# Nanobody edits against a DUF3515 domain-containing protein

The surface that the nanobody covers on this target, a DUF3515 domain-containing protein from Intrasporangiaceae, consists of strands, neighboring loops and a stretch near the start of the chain. It mixes charged side chains with nonpolar ones. All structures here are computed, and every effect on binding is a prediction drawn from them, not a measurement.

Target sequence: MLSACTHAPEVALAPQASAPVCASAAWPASVSGNTRAATQPEDPSVAAWGDPAIIARCGMDPLAPTTQDCVTVDGVDWVVRPLSDGSAATTYGRDPAIEVLAPGTYGAVPLLLPAFTAVARSLPANGRHCS

Starting nanobody: QVQLVESGGGLVQAGDSLRLACAASGITDNNYVMGWFRQAPGKEREYIARILWGGGTAYYADSVKGRYTISRDNAKNTAYLQMNSLKPEDTANYYCAAKHTFVRGSTVKAYAYWGQGTQVTVSS

Folding the sequences together gives this model.
Amino acid sequence: MLSACTHAPEVALAPQASAPVCASAAWPASVSGNTRAATQPEDPSVAAWGDPAIIARCGMDPLAPTTQDCVTVDGVDWVVRPLSDGSAATTYGRDPAIEVLAPGTYGAVPLLLPAFTAVARSLPANGRHCS
Amino acid sequence: QVQLVESGGGLVQAGDSLRLACAASGITDNNYVMGWFRQAPGKEREYIARILWGGGTAYYADSVKGRYTISRDNAKNTAYLQMNSLKPEDTANYYCAAKHTFVRGSTVKAYAYWGQGTQVTVSS
Repeated sequence: MLSACTHAPEVALAPQASAPVCASAAWPASVSGNTRAATQPEDPSVAAWGDPAIIARCGMDPLAPTTQDCVTVDGVDWVVRPLSDGSAATTYGRDPAIEVLAPGTYGAVPLLLPAFTAVARSLPANGRHCS
Repeated sequence: QVQLVESGGGLVQAGDSLRLACAASGITDNNYVMGWFRQAPGKEREYIARILWGGGTAYYADSVKGRYTISRDNAKNTAYLQMNSLKPEDTANYYCAAKHTFVRGSTVKAYAYWGQGTQVTVSS
């Protein structure tokens, strides 16, 4: 019995998922040693790796200024936030933004962010930076 | 931390409708799946329906398809289960549950967060 569709992570498309820059997102082939996995739905703006899945979405609305942790990785600013069983990082200063969601089993999410630098740099900058 | 509280249970007659609510707190983004499960006396907890918190796509178990509707109100951080055409075999304790989208599957084991349940009793 094949069950790939019922086992794929179910993800919502981001508000700007259809933006041209997200339609051509060059997602990495692997993240932290994990290969690409299918998502439901399949869409160029969304990618997943591993099980449990690391999930990336292109097309998030830009973040407003925040007191949450902001880090710079390869010249790309990200706001990192803890979740109860993982963490998330969203590019800061880009419109549209990318969000990376990582289960806690993969360690600290900033360690995963270098894999996303190429996609993140393709996003238009809006002039805001980590301070 | 995610906390879930169900409400809306009660005693109804066969053929009636009932709407359950699940008030959630601690949900900090749209990367969650909210689910409803039920457990009849002496039986294992059974998956009923789930909804993506971001976007609102809903899925249903075959046993309730066509009779139940799951929905959400993100402004109130609340999921709903509308149950129509209730039958005595729908009698159970109904549980709201939540998981992150990175967790695969629709079984009880996939859900990390649970409410305490609300009883629905359908008399013939």

Numbering runs sequentially along each chain and follows no antibody scheme. Every edit is in the binder, and each variant is compared with the working design, the best one up to that point.

## p.Phe102Leu

With p.Phe102Leu introduced, the predicted affinity for the target falls. Binder Phe102, in CDR3, rests against target Ile55, Asp85, Leu101, Ala102 and Pro103, while the leucine variant cannot be placed reliably. Leucine is also hydrophobic, but probably lacks the breadth to cover this mostly nonpolar patch.

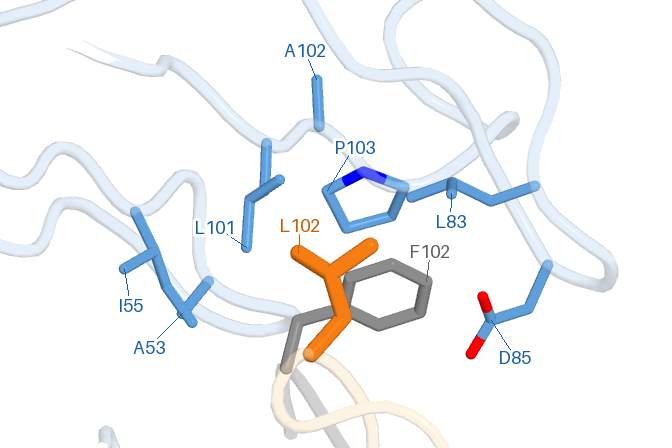
The p.Phe102Leu site with target Ile55, Asp85, Leu101 and Pro103, showing the old side chain in gray, the new one in orange and target residues in blue. The close-ups each come from a single predicted structure, whose polar contacts are dashed; the discussion ignores those that don't recur across predictions.

## p.Arg104Lys

Predicted binding goes down with p.Arg104Lys. Binder Arg104, in CDR3, forms a salt bridge with target Asp51, hydrogen-bonds to the backbone of His7 and Gly50, and lies against Pro9. Lysine gives no dependable model of the complex. It keeps the charge, so what is missing may be arginine's flat guanidinium group, which can donate hydrogen bonds in several directions.

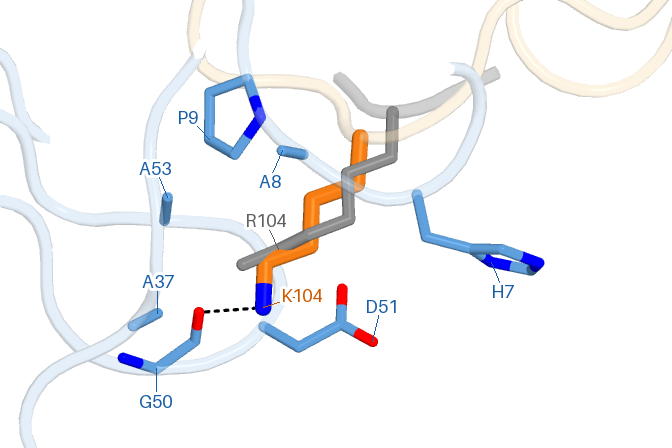
The p.Arg104Lys site with target His7, Pro9, Gly50 and Asp51.

## p.His100Gly

Carrying p.His100Gly, the binder is expected to attach less firmly. Its His100, in CDR3, leans on target Leu83 and Asp85, and with glycine the position of the binder is uncertain. Removing the side chain plausibly costs that packing and may also loosen the loop.

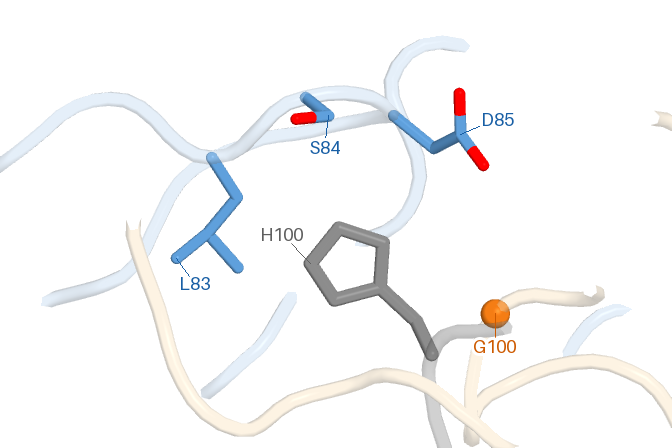
The p.His100Gly site with target Leu83, Ser84 and Asp85.

## p.Arg50Lys

With p.Arg50Lys introduced, computed affinity falls. Binder Arg50, in CDR2, makes a salt bridge with target Glu10, whereas the lysine variant settles into no convincing arrangement. Positive charge alone seems insufficient, perhaps because the shorter lysine meets the carboxylate less well.

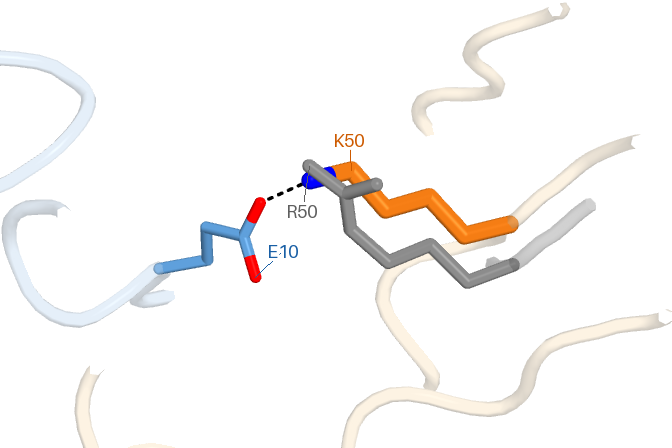
The p.Arg50Lys site with target Glu10.

## p.Arg50Tyr

Modeled binding also goes down with p.Arg50Tyr, and again no trustworthy complex emerges. Tyrosine can donate a hydrogen bond but has no positive charge to pair with target Glu10. Both replacements are consistent with a need for arginine's charge and shape together, and binder Arg50 stays.

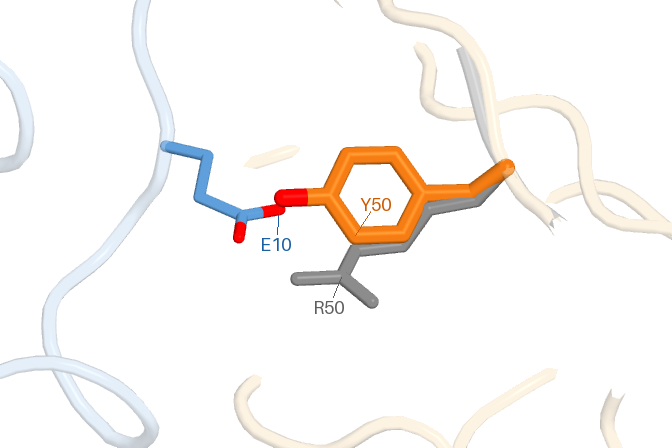
The p.Arg50Tyr site with target Glu10, the variant laid onto the earlier design's pose.

## p.Thr28Ile

Carrying p.Thr28Ile, the binder is predicted to attach about as firmly as before. Neither residue at this CDR1 position keeps steady contact with the target. Elsewhere, binder Leu52 gains contact with target Ala12 and binder His100 with Ser84. Binder Asn31 loses its hydrogen bond to target Glu99, and binder Phe102 its contact with Asp85. These shifts bring no net benefit, and the edit is not kept.

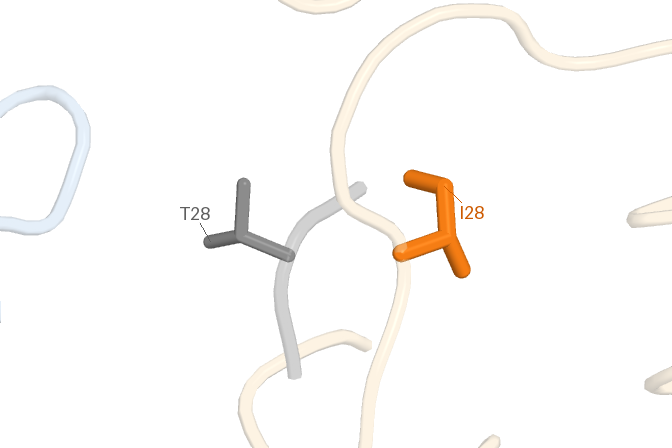
The p.Thr28Ile site, with the old binder laid onto the new pose and no target residue close enough to draw.

## p.Asn31Leu

With p.Asn31Leu introduced, predicted affinity drops. Binder Asn31, in CDR1, hydrogen-bonds to target Arg57 and Glu99 and touches Leu101. The leucine variant has no reliable placement. An amide can both accept and donate hydrogen bonds, which suits these oppositely charged neighbors, and leucine's inability to do either is a likely cause.

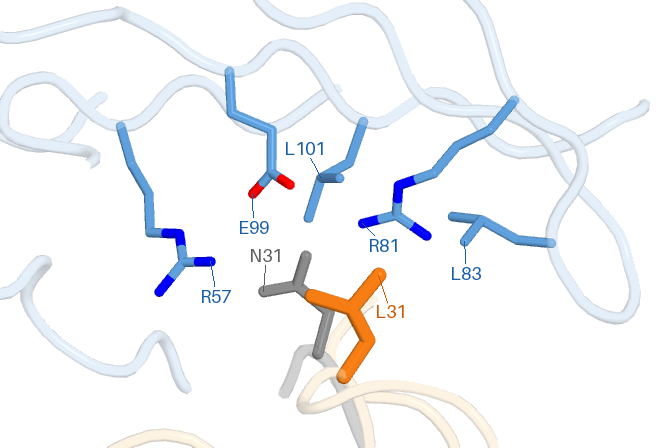
The p.Asn31Leu site with target Arg57, Glu99 and Leu101.

## p.Phe102Trp

Predicted binding goes up sharply with p.Phe102Trp. Like phenylalanine, the tryptophan contacts target Asp85, Leu101, Ala102 and Pro103. Ile55 drops out of its contacts in this model, but it adds Ala53, Leu83 and Gly86, and its backbone hydrogen-bonds to that of Ala53. The larger ring system appears to fill the patch more completely.

Nearby, binder Tyr32 gains a hydrogen bond to target Ser84, binder Tyr113 moves its hydrogen bond from Ser84 to Asp85, and binder His100 trades Leu83 for Ser84. This variant becomes the working design.

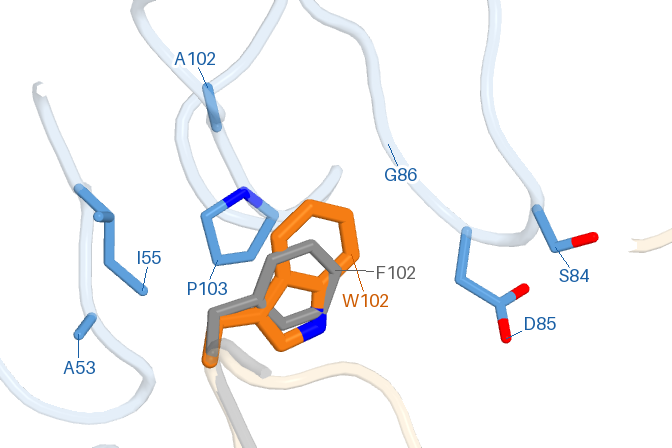
The p.Phe102Trp site with target Ala53, Ile55, Asp85, Gly86 and Pro103.

## p.Asn30Glu/p.Ser106Thr

Carrying p.Asn30Glu/p.Ser106Thr, the binder is expected to attach more firmly. In CDR1, binder Asn30 has no steady target contact, but Glu30 forms a salt bridge with target Arg57. Position 106, in CDR3, makes no lasting contact as either serine or threonine. The new charge pair is the more visible explanation, though neither edit is tested alone. Both enter the working design.

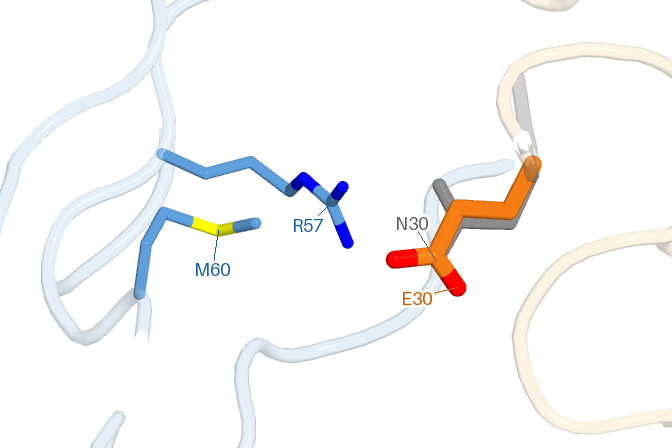
The p.Asn30Glu site with target Arg57 and Met60.

## p.Asp29Tyr/p.Glu30Gln

With p.Asp29Tyr/p.Glu30Gln introduced, modeled affinity falls. Binder Asp29 and Glu30 form salt bridges with target Arg81 and Arg57, respectively. Tyr29 has no steady partner, and Gln30 only grazes target Arg57, Met60 and Glu99. Binder Asn31 shifts its hydrogen bond from target Arg57 to Arg81 and picks up Leu83. Removing negative charge opposite the arginines probably hurts, but the cost cannot be divided between the edits.

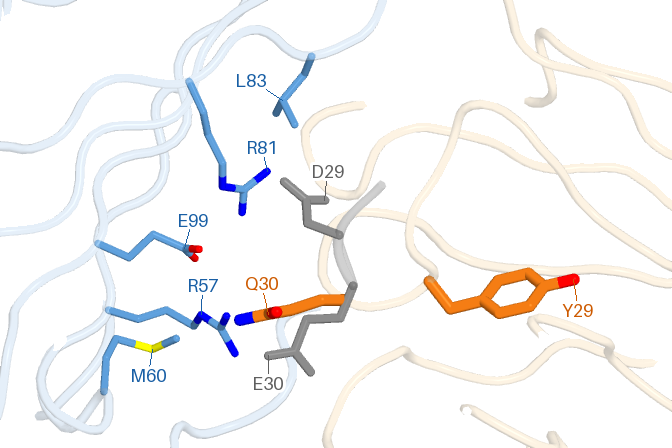
The p.Asp29Tyr/p.Glu30Gln sites with target Arg57, Met60, Arg81 and Glu99.

## p.Trp102Val

Computed binding goes down steeply with p.Trp102Val, and the complex can no longer be modeled with confidence. Binder Trp102 spans target Ala53, the loop from Leu83 to Gly86, and Leu101 to Pro103. A short, branched valine is unlikely to bridge them, in keeping with the result for leucine.

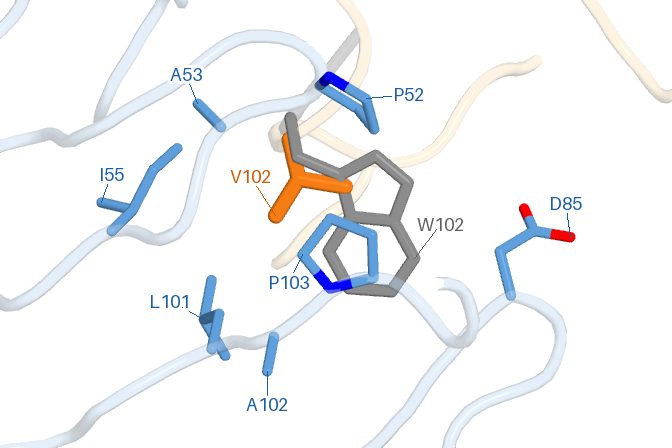
The p.Trp102Val site with target Ala53, Ile55, Asp85, Leu101 and Pro103.

## p.Trp102Phe

Carrying p.Trp102Phe, the binder is predicted to attach far less firmly. Phenylalanine keeps the backbone hydrogen bond with target Ala53 and most of the packing, but no longer reaches Leu83 or Gly86. Binder His100 gains contact with target Asp85, including a hydrogen bond to its backbone, while binder Arg104 loses Ala8. Because the Ala53 bond survives, tryptophan's advantage more likely lies in its wider coverage. Trp102 stays.

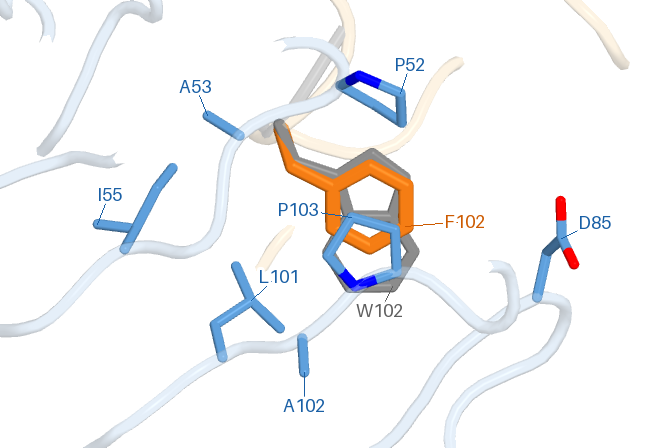
The p.Trp102Phe site with target Ala53, Asp85, Leu101, Ala102 and Pro103.

## p.Gly26Asn

With p.Gly26Asn introduced, predicted affinity holds about steady. Neither glycine nor asparagine at this CDR1 position engages the target consistently, so the added amide seems to have nothing to act on. The working design keeps glycine.

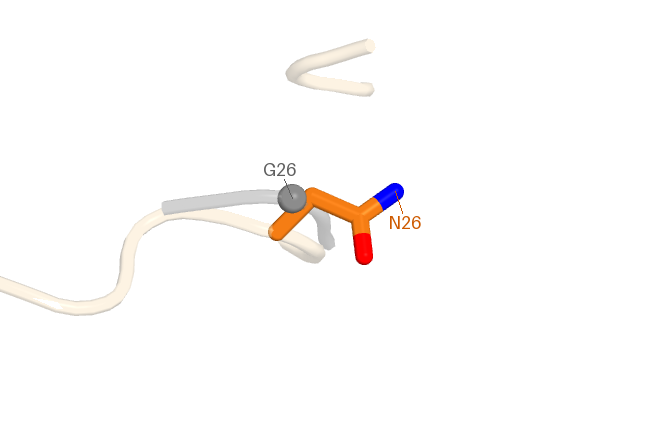
The p.Gly26Asn site, with no target residue close enough to draw.

## p.Arg104Asp

Expected binding goes down markedly with p.Arg104Asp. Of arginine's contacts, aspartate retains only the one with target His7. The salt bridge to target Asp51, the hydrogen bond to the Gly50 backbone and the packing against Ala8 and Pro9 all disappear. A short, negative side chain probably both falls short and is repelled by Asp51. Together with the lysine result, this points to a need for arginine itself.

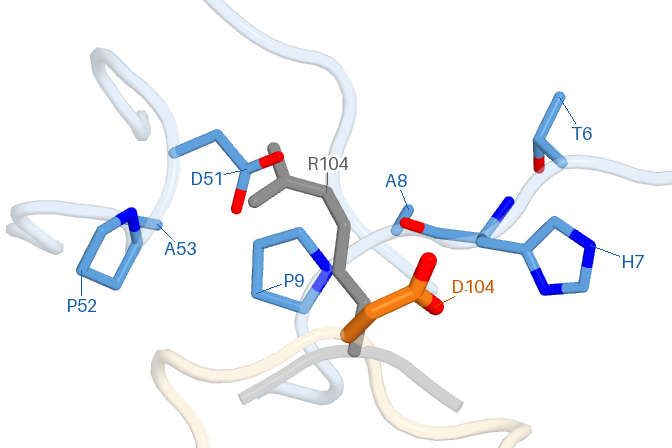
The p.Arg104Asp site with target His7, Ala8, Pro9 and Asp51.

## p.Thr101Gly

Carrying p.Thr101Gly, the binder is modeled as attaching more firmly. Its Thr101, in CDR3, only brushes target Pro9, Glu10, Ile55 and Leu101, whereas Gly101 makes a backbone-to-backbone hydrogen bond with Glu10. Losing the side chain may let the loop approach more closely or adopt a shape that threonine disfavors.

CDR1 contacts change too. The backbone of binder Gly26 hydrogen-bonds to target Ser84, and binder Thr28 meets Leu83 and bonds to the Ser84 backbone. Binder Asn31 gives up target Arg57, Glu99 and Leu101. The gain may therefore reflect a wider resettling of the interface. This variant becomes the working design.

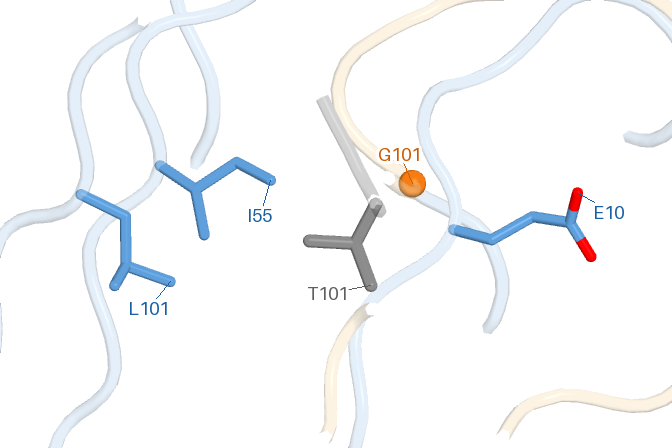
The p.Thr101Gly site with target Glu10, Ile55 and Leu101.

## p.Thr28Glu

With p.Thr28Glu introduced, computed affinity is essentially unchanged. Binder Glu28 keeps the hydrogen bond from its backbone to target Arg81, but forms no salt bridge and loses threonine's contacts with Leu83 and Ser84. The bond from binder Gly26 to target Ser84 also goes. The contacts do not explain why these losses cost so little. The edit is not kept.

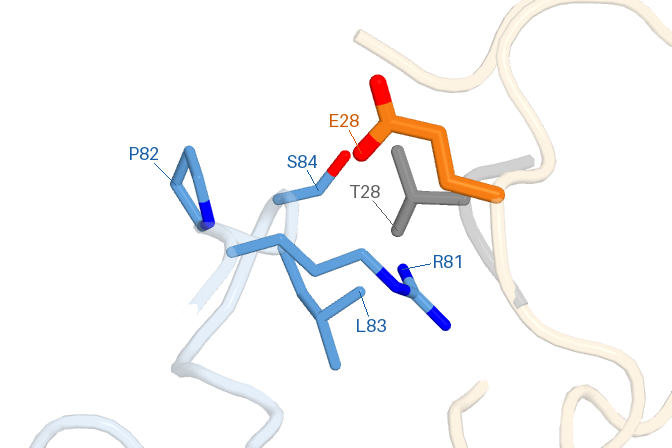
The p.Thr28Glu site with target Arg81, Leu83 and Ser84.

## p.Thr28Phe/p.Asn31Asp

Predicted binding goes down with p.Thr28Phe/p.Asn31Asp. Binder Phe28 holds none of threonine's contacts with target Arg81, Leu83 and Ser84, although binder Ile27 now engages the latter two. Binder Asp31 keeps the hydrogen bond that Asn31 makes to the target Ala12 backbone in the working design, and adds a salt bridge with Arg57.

Meanwhile, binder Glu30 loses its packing against target Ala12 and Arg57, and binder Gly26 its bond to Ser84. The rearrangement of CDR1 may outweigh the new salt bridge, but neither edit can be singled out.

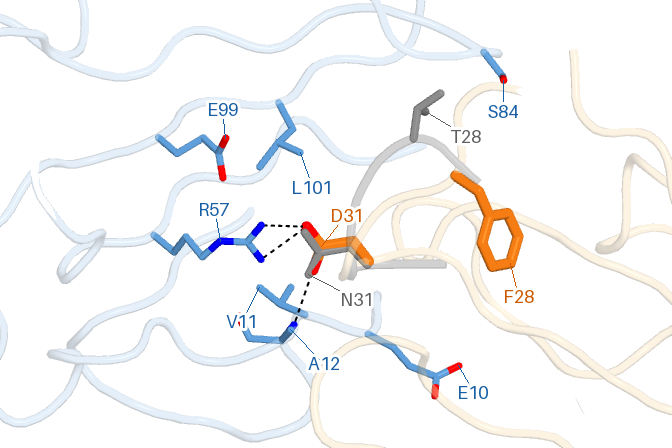
The p.Thr28Phe/p.Asn31Asp sites with target Ala12, Arg57 and Ser84.

## p.Asn31Asp/p.Trp102Asn

Carrying p.Asn31Asp/p.Trp102Asn, the binder is expected to attach much less firmly. No dependable complex is obtained, so the fate of the bond from binder position 31 to target Ala12 is unknown. A small, polar asparagine is a poor match for the broad patch under binder Trp102, which here includes target Ile55. Other replacements of tryptophan make this a likely cause, though Asp31 may contribute.

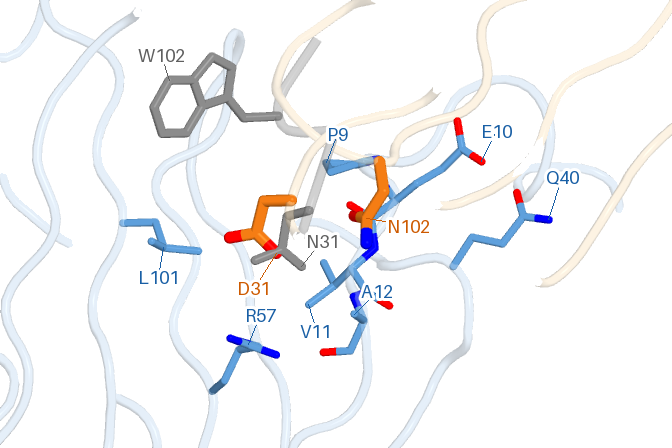
The p.Asn31Asp/p.Trp102Asn sites with target Glu10, Ala12, Arg57 and Leu101, the variant laid onto the earlier design's pose.

## The resulting design

The best design overall carries p.Asn30Glu/p.Thr101Gly/p.Phe102Trp/p.Ser106Thr. It is predicted to bind far better than the starting nanobody, and its interface is modeled with confidence.

Final sequence: QVQLVESGGGLVQAGDSLRLACAASGITDENYVMGWFRQAPGKEREYIARILWGGGTAYYADSVKGRYTISRDNAKNTAYLQMNSLKPEDTANYYCAAKHGWVRGTTVKAYAYWGQGTQVTVSS

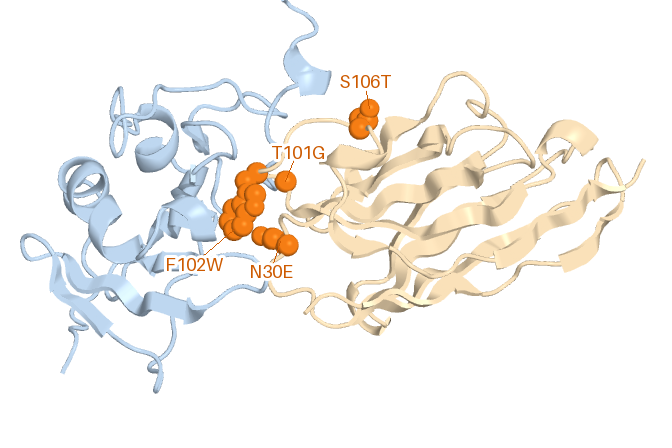
The whole final complex, with the target in pale blue, the binder in pale orange and the side chains that differ from the start as orange spheres.

## What this target wants from a binder

Above all, the predictions favor tryptophan at binder position 102, covering target Ala53, Ile55, Leu83, Asp85, Gly86 and Leu101 to Pro103. Beside it they favor glycine at 101, whose backbone bonds to target Glu10, and histidine over glycine at 100. Arginine is preferred at binder 104, facing target Asp51 and nearby backbone, and at binder 50, facing Glu10. Binder Lys99 also pairs with Glu10 in the final model, though it is never varied.

In CDR1, the predictions lean toward acidic residues at 29 and 30, on evidence from paired edits only. Binder Glu30 keeps its salt bridge with target Arg57, while Asp29 ends up against Leu83. Asparagine remains the best-supported choice at binder 31. Positions 26 and 28 tolerate the single edits tried, without benefit.

The changes the predictions warn against are a smaller side chain at 102, replacement of either arginine even by lysine, a negative charge facing target Asp51, and stripping CDR1 of its acidic and hydrogen-bonding groups.